# Side-chain requirements for a minibinder against an ECF-type sigma factor

The site considered here, on an RNA polymerase ECF-type sigma factor from Tenacibaculum maritimum, mixes aromatic and aliphatic side chains with lysines and exposed backbone. A binder must cover the greasy surface without stranding the polar groups around it. The starting design is a 92-residue minibinder of three helices.

Target sequence: MSKIKIHEDQKYIKGVASNNSFIIQAIYDKFAPKVINYIKNNGGDSTNAKEIINEVLNIIYNQANTTELELTCPFDGYFFLLCKRKWSSKRSSRVAGQFIFKNKQVKRLVLRTSLFEEKQTLFNTAFNQLSSNCKELLKVYFRSGSLTEVSSILGISYPYAKKKKSQCLGRITELIKISPSYNSLKKHL

Starting binder sequence: SDEEILRELKYEIFLSMIELIFLTLEASDSSSSEEEKEIRKIQLQALDAEATEIKEKLEKLAKKGNSVAKEVIEELDDVEFEIKKVKKMMKQ

This is the structural model for those sequences.
Amino acid sequence: MSKIKIHEDQKYIKGVASNNSFIIQAIYDKFAPKVINYIKNNGGDSTNAKEIINEVLNIIYNQANTTELELTCPFDGYFFLLCKRKWSSKRSSRVAGQFIFKNKQVKRLVLRTSLFEEKQTLFNTAFNQLSSNCKELLKVYFRSGSLTEVSSILGISYPYAKKKKSQCLGRITELIKISPSYNSLKKHL
Amino acid sequence: SDEEILRELKYEIFLSMIELIFLTLEASDSSSSEEEKEIRKIQLQALDAEATEIKEKLEKLAKKGNSVAKEVIEELDDVEFEIKKVKKMMKQ
Repeated sequence: MSKIKIHEDQKYIKGVASNNSFIIQAIYDKFAPKVINYIKNNGGDSTNAKEIINEVLNIIYNQANTTELELTCPFDGYFFLLCKRKWSSKRSSRVAGQFIFKNKQVKRLVLRTSLFEEKQTLFNTAFNQLSSNCKELLKVYFRSGSLTEVSSILGISYPYAKKKKSQCLGRITELIKISPSYNSLKKHL
Repeated sequence: SDEEILRELKYEIFLSMIELIFLTLEASDSSSSEEEKEIRKIQLQALDAEATEIKEKLEKLAKKGNSVAKEVIEELDDVEFEIKKVKKMMKQ
């Protein structure tokens, strides 16, 4: 019978879903400055930030109007994460098949729990510790997004490729879990 | 171009997979504070929203006959399944 409590910021979700101009303006006034600053510090400009914010508002609108979207956390964190991830995708569309570390200039004071650069560093460190077979499989997989292409390029069966991908990702998870850097990061949170 | 769109979508999925690894590790950590649990809920809700948008864009490409988009949808289904699993872990 217990339900997860809906956060008081659900009003922002409802306002976006109904195209409420007052709520949308409040979102721009309260939450956009952090997004704008992040994007400017990560290779963008004000025009890029406005585009990202509008795209994320459309994501929220579509989710709220096609599924029951319930916010159980503050809106500012939810909104910022969507904007941050959307920008990362747009920046990296030119760098096919590579992991990206262009965020060295990002100030880390906005949301410590996001720790975007640290997570990418931990992932890359764990990836580099993998066996040659896992590295090769995952590089092809991340570049192609297709297990069919992985099986074709590597000359292995599709069922084997699927199983091996899962095993290699599980190994990355274990390498991160035991790493001194991850455990040190957790203690400072 | 459709190929550029597909590459962007694959990268978004890759970023989601990285985040999901950490959310899984953090959700399995019994020492989490209530604040940490709330932050993970924010992150998980954002991943779920992103996955839905990515899937919609992939479905448009698949309707145009892009066979790679059809296969990437299957990988996204696995990501969505893992998101549901982490949501269940966080209710404990």

All structures and binding effects described here come from computation, not measurement. Each variant is compared with the template, the best design up to that point. Mutated positions always belong to the binder.

## Helix 2 and the middle of helix 1

With T to N at position 52 and E to L at position 53, the binder likely ranks alongside the template, which is retained. These helix 2 residues lose a hydrogen bond to target Q63, a contact with target I59 and a salt bridge to target K86. Neither replacement finds a steady partner, so those interactions appear dispensable.

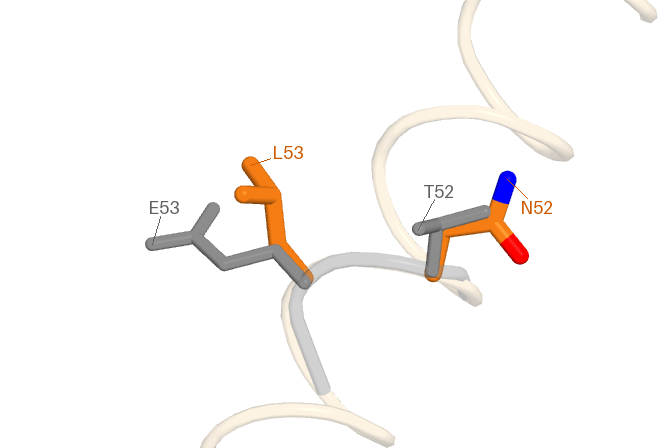
Mutations T to N at 52 and E to L at 53, with the old binder overlaid on the new pose; close-ups show old side chains gray, new ones orange and target residues blue, though none is near enough here. Here and below, any dashes link polar atoms that lie close in one sampled model; the text follows the consensus of the predictions, so the two can differ.

Under M to I at position 17 and E to Q at position 82, the interface is predicted to strengthen, and this variant becomes the template. In helix 1, methionine lies against target Y141, whereas isoleucine meets target L169. Position 82, in helix 3, has no lasting contact either way. The compact, branched side chain may fit this hydrophobic patch better, although the mutations are not tested separately.

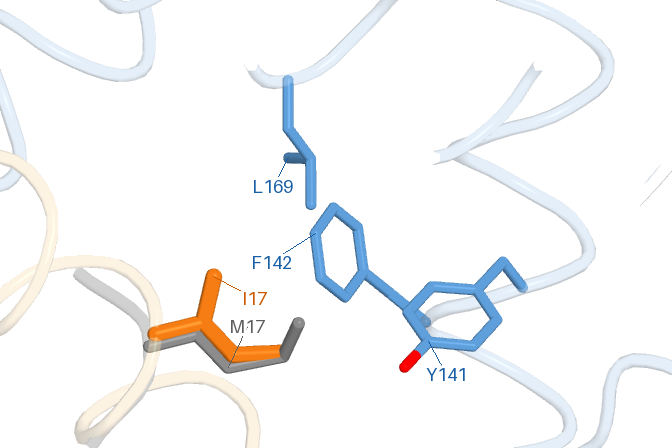
M to I at position 17, with target Y141, F142 and L169.

For I to M at position 17 with D to Y at position 48, the prediction is reduced binding. Methionine gives up target L169 for Y141 and F142, while the tyrosine in helix 2 gains a contact with target T67. The result again suggests a preference for isoleucine, though the tyrosine may contribute. The template stands.

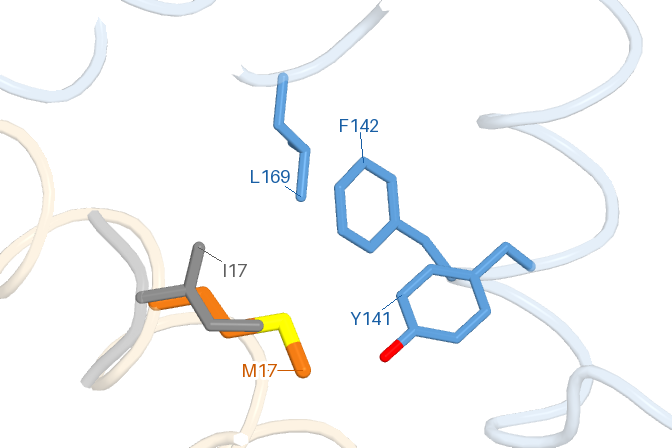
I to M at position 17, with target Y141, F142 and L169.

## Along helix 1 and beside it

With Q to S at position 43 and K to L at position 91, the binder likely ranks level with the template, and neither mutation is kept. The helix 2 glutamine only grazes target T113 and K119, so shortening it sacrifices little. Position 91, at the end of helix 3, engages the target in neither form.

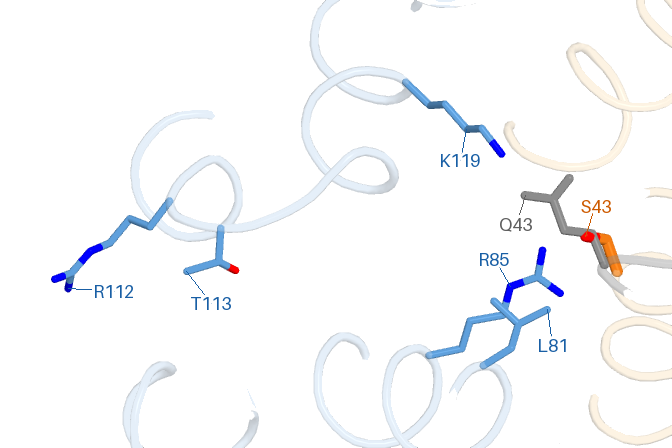
Q to S at position 43, with target L81, R85, R112, T113 and K119.

Under S to Y at position 16 and E to D at position 26, the modelled interface weakens, and the variant is discarded. Tyrosine loses the serine's hydrogen bond to target R85, and aspartate trades contact with target L189 for a salt bridge to target R112. Binder I17 also parts from target L169. The new ion pair may be poor compensation for the lost packing.

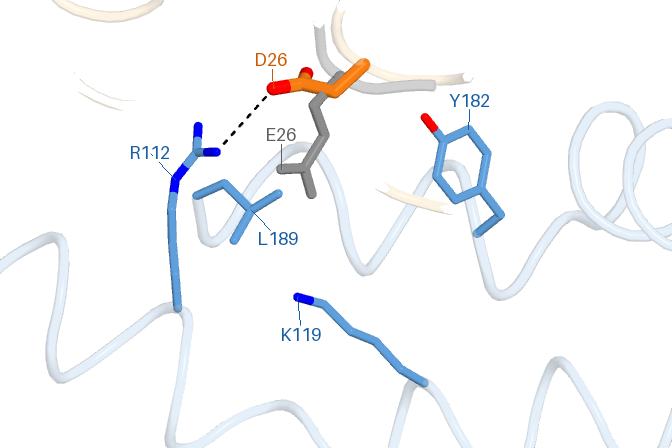
E to D at position 26, with target R112, K119, Y182 and L189.

Combining I to G at position 18 with E to Q at position 19 is predicted to reduce binding severely, and the template is retained. In the template, I18 rests on target F123 and E19 pairs with target K119. The variant cannot be placed reliably, so its contacts are unknown. Glycine removes a hydrophobic side chain and tends to destabilize helices, while glutamine removes the charge; either could be responsible.

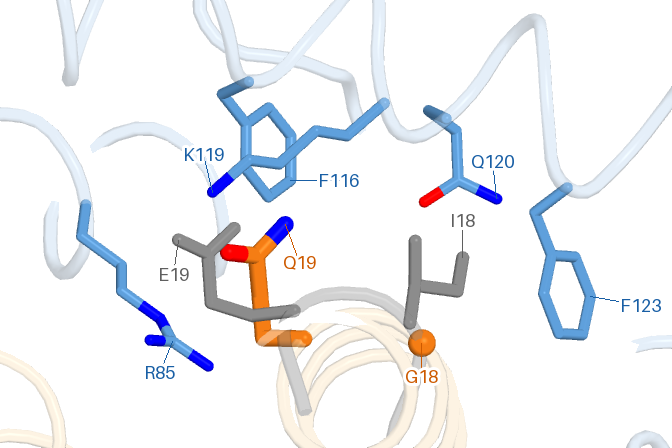
I to G at position 18 and E to Q at position 19, with target R85, F116, K119, Q120 and F123.

With K to H at position 10 and A to V at position 46, the binder likely ranks below the template, which stays. Lysine hydrogen-bonds to the backbone of target S144; histidine instead bonds to that of target Y141, F142 and G145. Valine reaches target Y78, L81 and L82, where alanine has no steady partner. These richer contacts do not explain the decline.

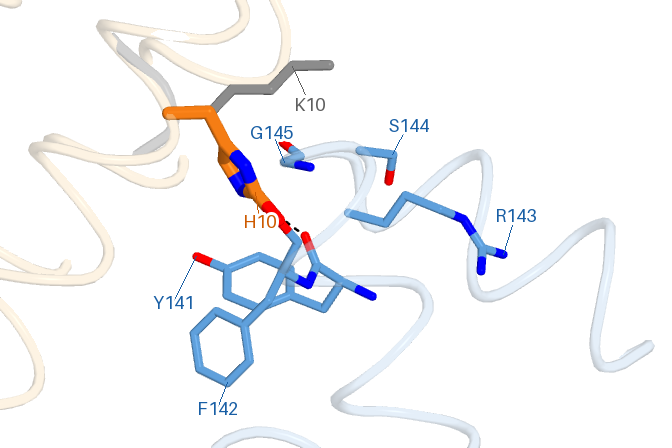
K to H at position 10, with target Y141, F142, R143, S144 and G145.

Under I to V at position 18 and Q to R at position 43, the computed interface is neither stronger nor weaker, so the template is unchanged. Valine preserves the contact with target F123, suggesting that a smaller hydrophobic residue suffices. Arginine brings a positive charge near target K119, without an evident net penalty.

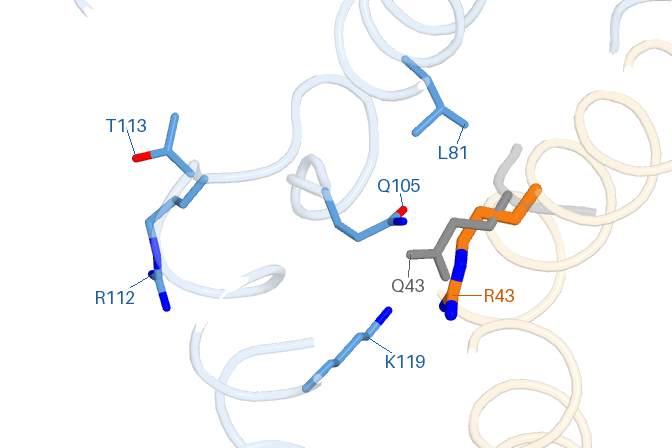
Q to R at position 43, with target L81, Q105, R112, T113 and K119.

For E to D at position 19 with L to V at position 25, the prediction is poorer binding, and the pair is dropped. Aspartate forms its salt bridge with target R85 instead of K119. Valine keeps target K177 and Y182 but loses the leucine's contacts with T173 and I176. Both replacements are shorter, so insufficient reach is a plausible cause at either position.

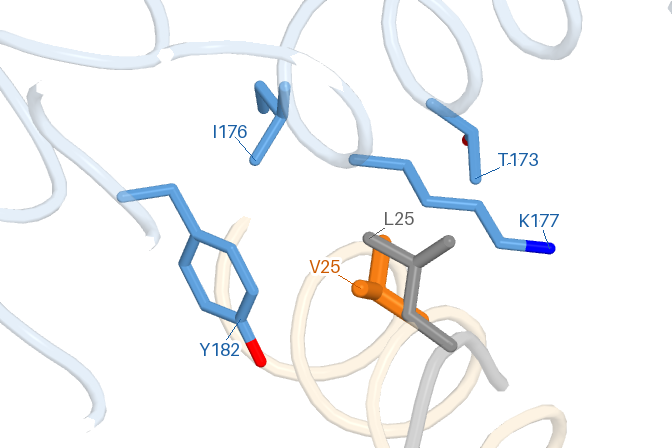
L to V at position 25, with target T173, I176, K177 and Y182.

## Polar positions around the interface

With D to E at position 29 and K to E at position 57, the binder likely matches the template and does not replace it. In the loop after helix 1, either acid pairs with target K186. The charge reversal in helix 2 affects a residue with no stable target contact.

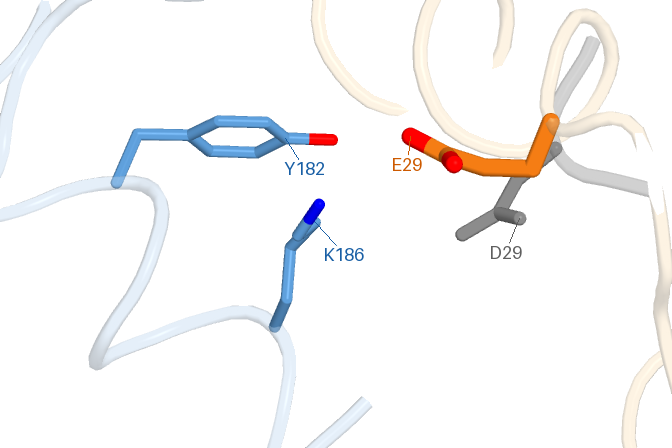
D to E at position 29, with target Y182 and K186.

Under E to D at positions 8 and 56, predicted interface strength is essentially unchanged, and the template remains. Neither glutamate holds a steady contact, and D8 merely brushes target S89. Side-chain length seems unimportant here.

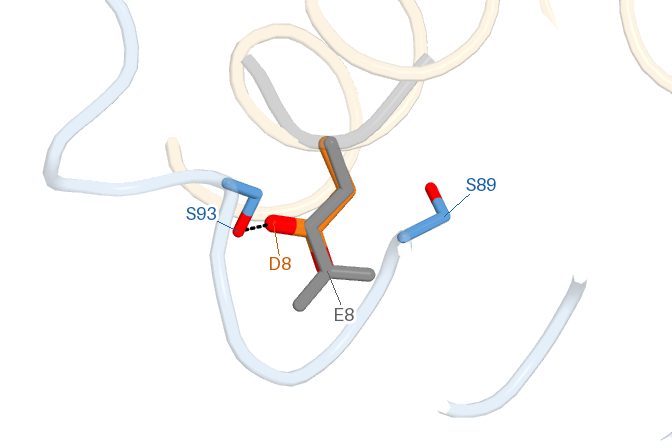
E to D at position 8, with target S89 and S93.

## The start of helix 1 and the face of helix 3

For I to H at position 13 with E to R at position 53, the prediction is enhanced binding, and the variant becomes the template. Histidine lies against target Y141, which isoleucine does not steadily engage; position 53 stays out of contact. The pose shifts, with binder K10 now hydrogen-bonding to the backbone of target R143, and binder E71 to the side chain and backbone of target T148. Ring-to-ring packing may encourage this seating, but an indirect effect of the arginine cannot be excluded.

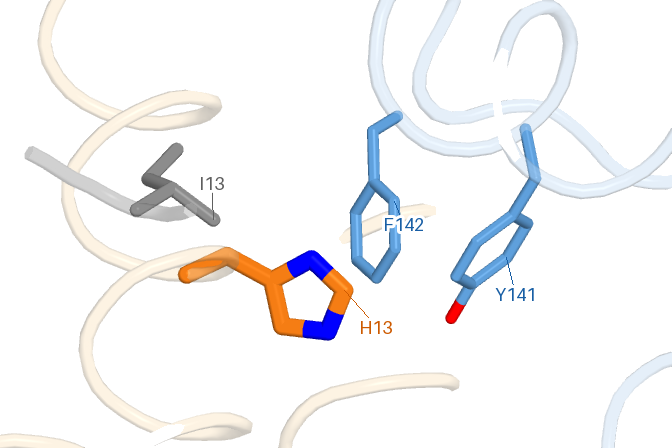
I to H at position 13, with target Y141 and F142.

With K to Q at position 10 and E to Y at position 75, the binder likely ranks far below the template, which is kept. Glutamine bonds to the backbone of target S144 rather than R143. In helix 3, E75 hydrogen-bonds to target Y141, touches L147 and pairs with K165; tyrosine exchanges all this for contact with target G145. The binder moves, separating its H13 from target Y141 and its I17 from target L169. Loss of the glutamate's network is a plausible cause, though position 10 may share responsibility.

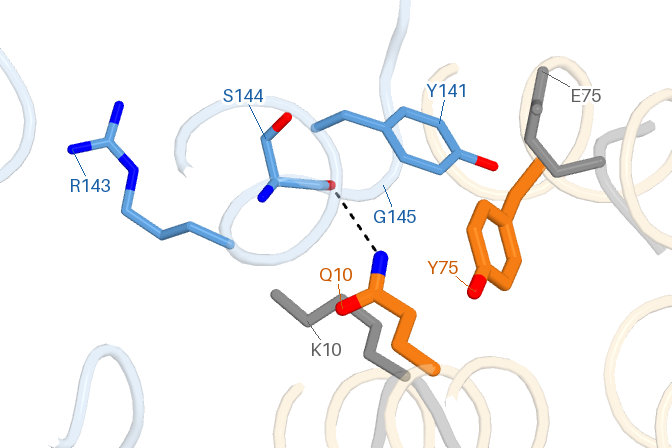
E to Y at position 75 and K to Q at position 10, with the old binder overlaid on the new pose and target Y141, R143, S144 and G145.

Under F to W at position 14 and E to Q at position 36, the interface is expected to hold about the same strength, and neither mutation is adopted. Despite a shifted pose, tryptophan retains the phenylalanine's contacts with target F123 and F142 and adds Q120. The site apparently accommodates either ring. Position 36, in helix 2, remains unengaged.

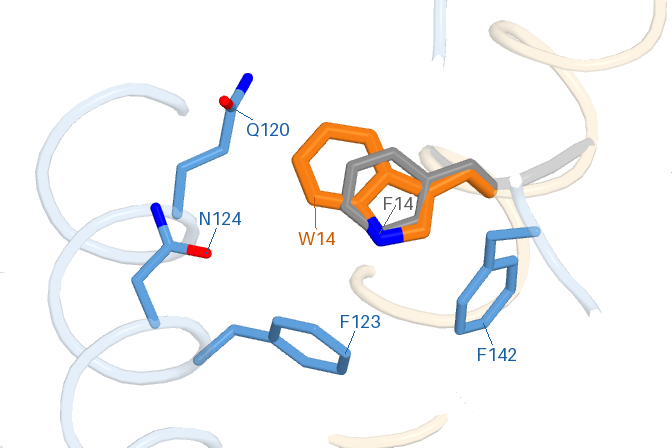
F to W at position 14, with the old binder overlaid on the new pose and target Q120, F123, N124 and F142.

Pairing E to A at position 36 with D to K at position 78 is predicted to reduce binding, so the template stands. Position 36 again has no steady partner. D78 in helix 3 only skims target K165, but lysine puts a like charge near both K162 and K165. The pose moves, and binder E71 loses its bond to the backbone of target T148. Electrostatic repulsion is the likeliest explanation.

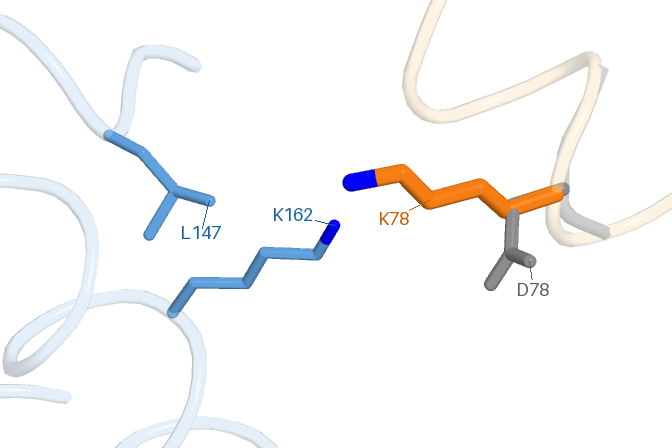
D to K at position 78, with the old binder overlaid on the new pose and target L147 and K162.

## What the target asks of a binder

The best design carries I to H at position 13, M to I at position 17, E to R at position 53 and E to Q at position 82. Its interface is modelled with confidence, and it is predicted to bind far better than the starting design.

Final binder sequence: SDEEILRELKYEHFLSIIELIFLTLEASDSSSSEEEKEIRKIQLQALDAEATRIKEKLEKLAKKGNSVAKEVIEELDDVEFQIKKVKKMMKQ

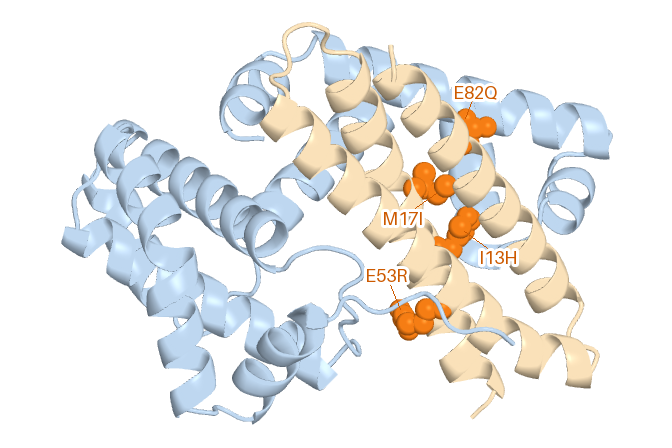
The final complex, with the target pale blue, the binder pale orange and side chains that differ from the start as orange spheres.

The predictions favor a hydrophobic face on helix 1: an aromatic residue at 14 against target F123 and F142, isoleucine at 17 against target L169, isoleucine or valine at 18 against target F123, and leucine at 25 reaching target T173 and I176. Binder L15, I21 and F22 complete this face but are never varied.

Around it, they favor lysine at 10 for the target backbone, histidine at 13 beside target Y141, and glutamates at 19, 71 and 75 for target K119, T148 and K165 respectively. Helix 2 makes no steady contact in the final model.

Although paired mutations leave individual attributions uncertain, the predictions argue against glycine at 18, shorter side chains at 19, 25 and 26, tyrosine at 16 or 75, and positive charge at 78 facing the target's lysines.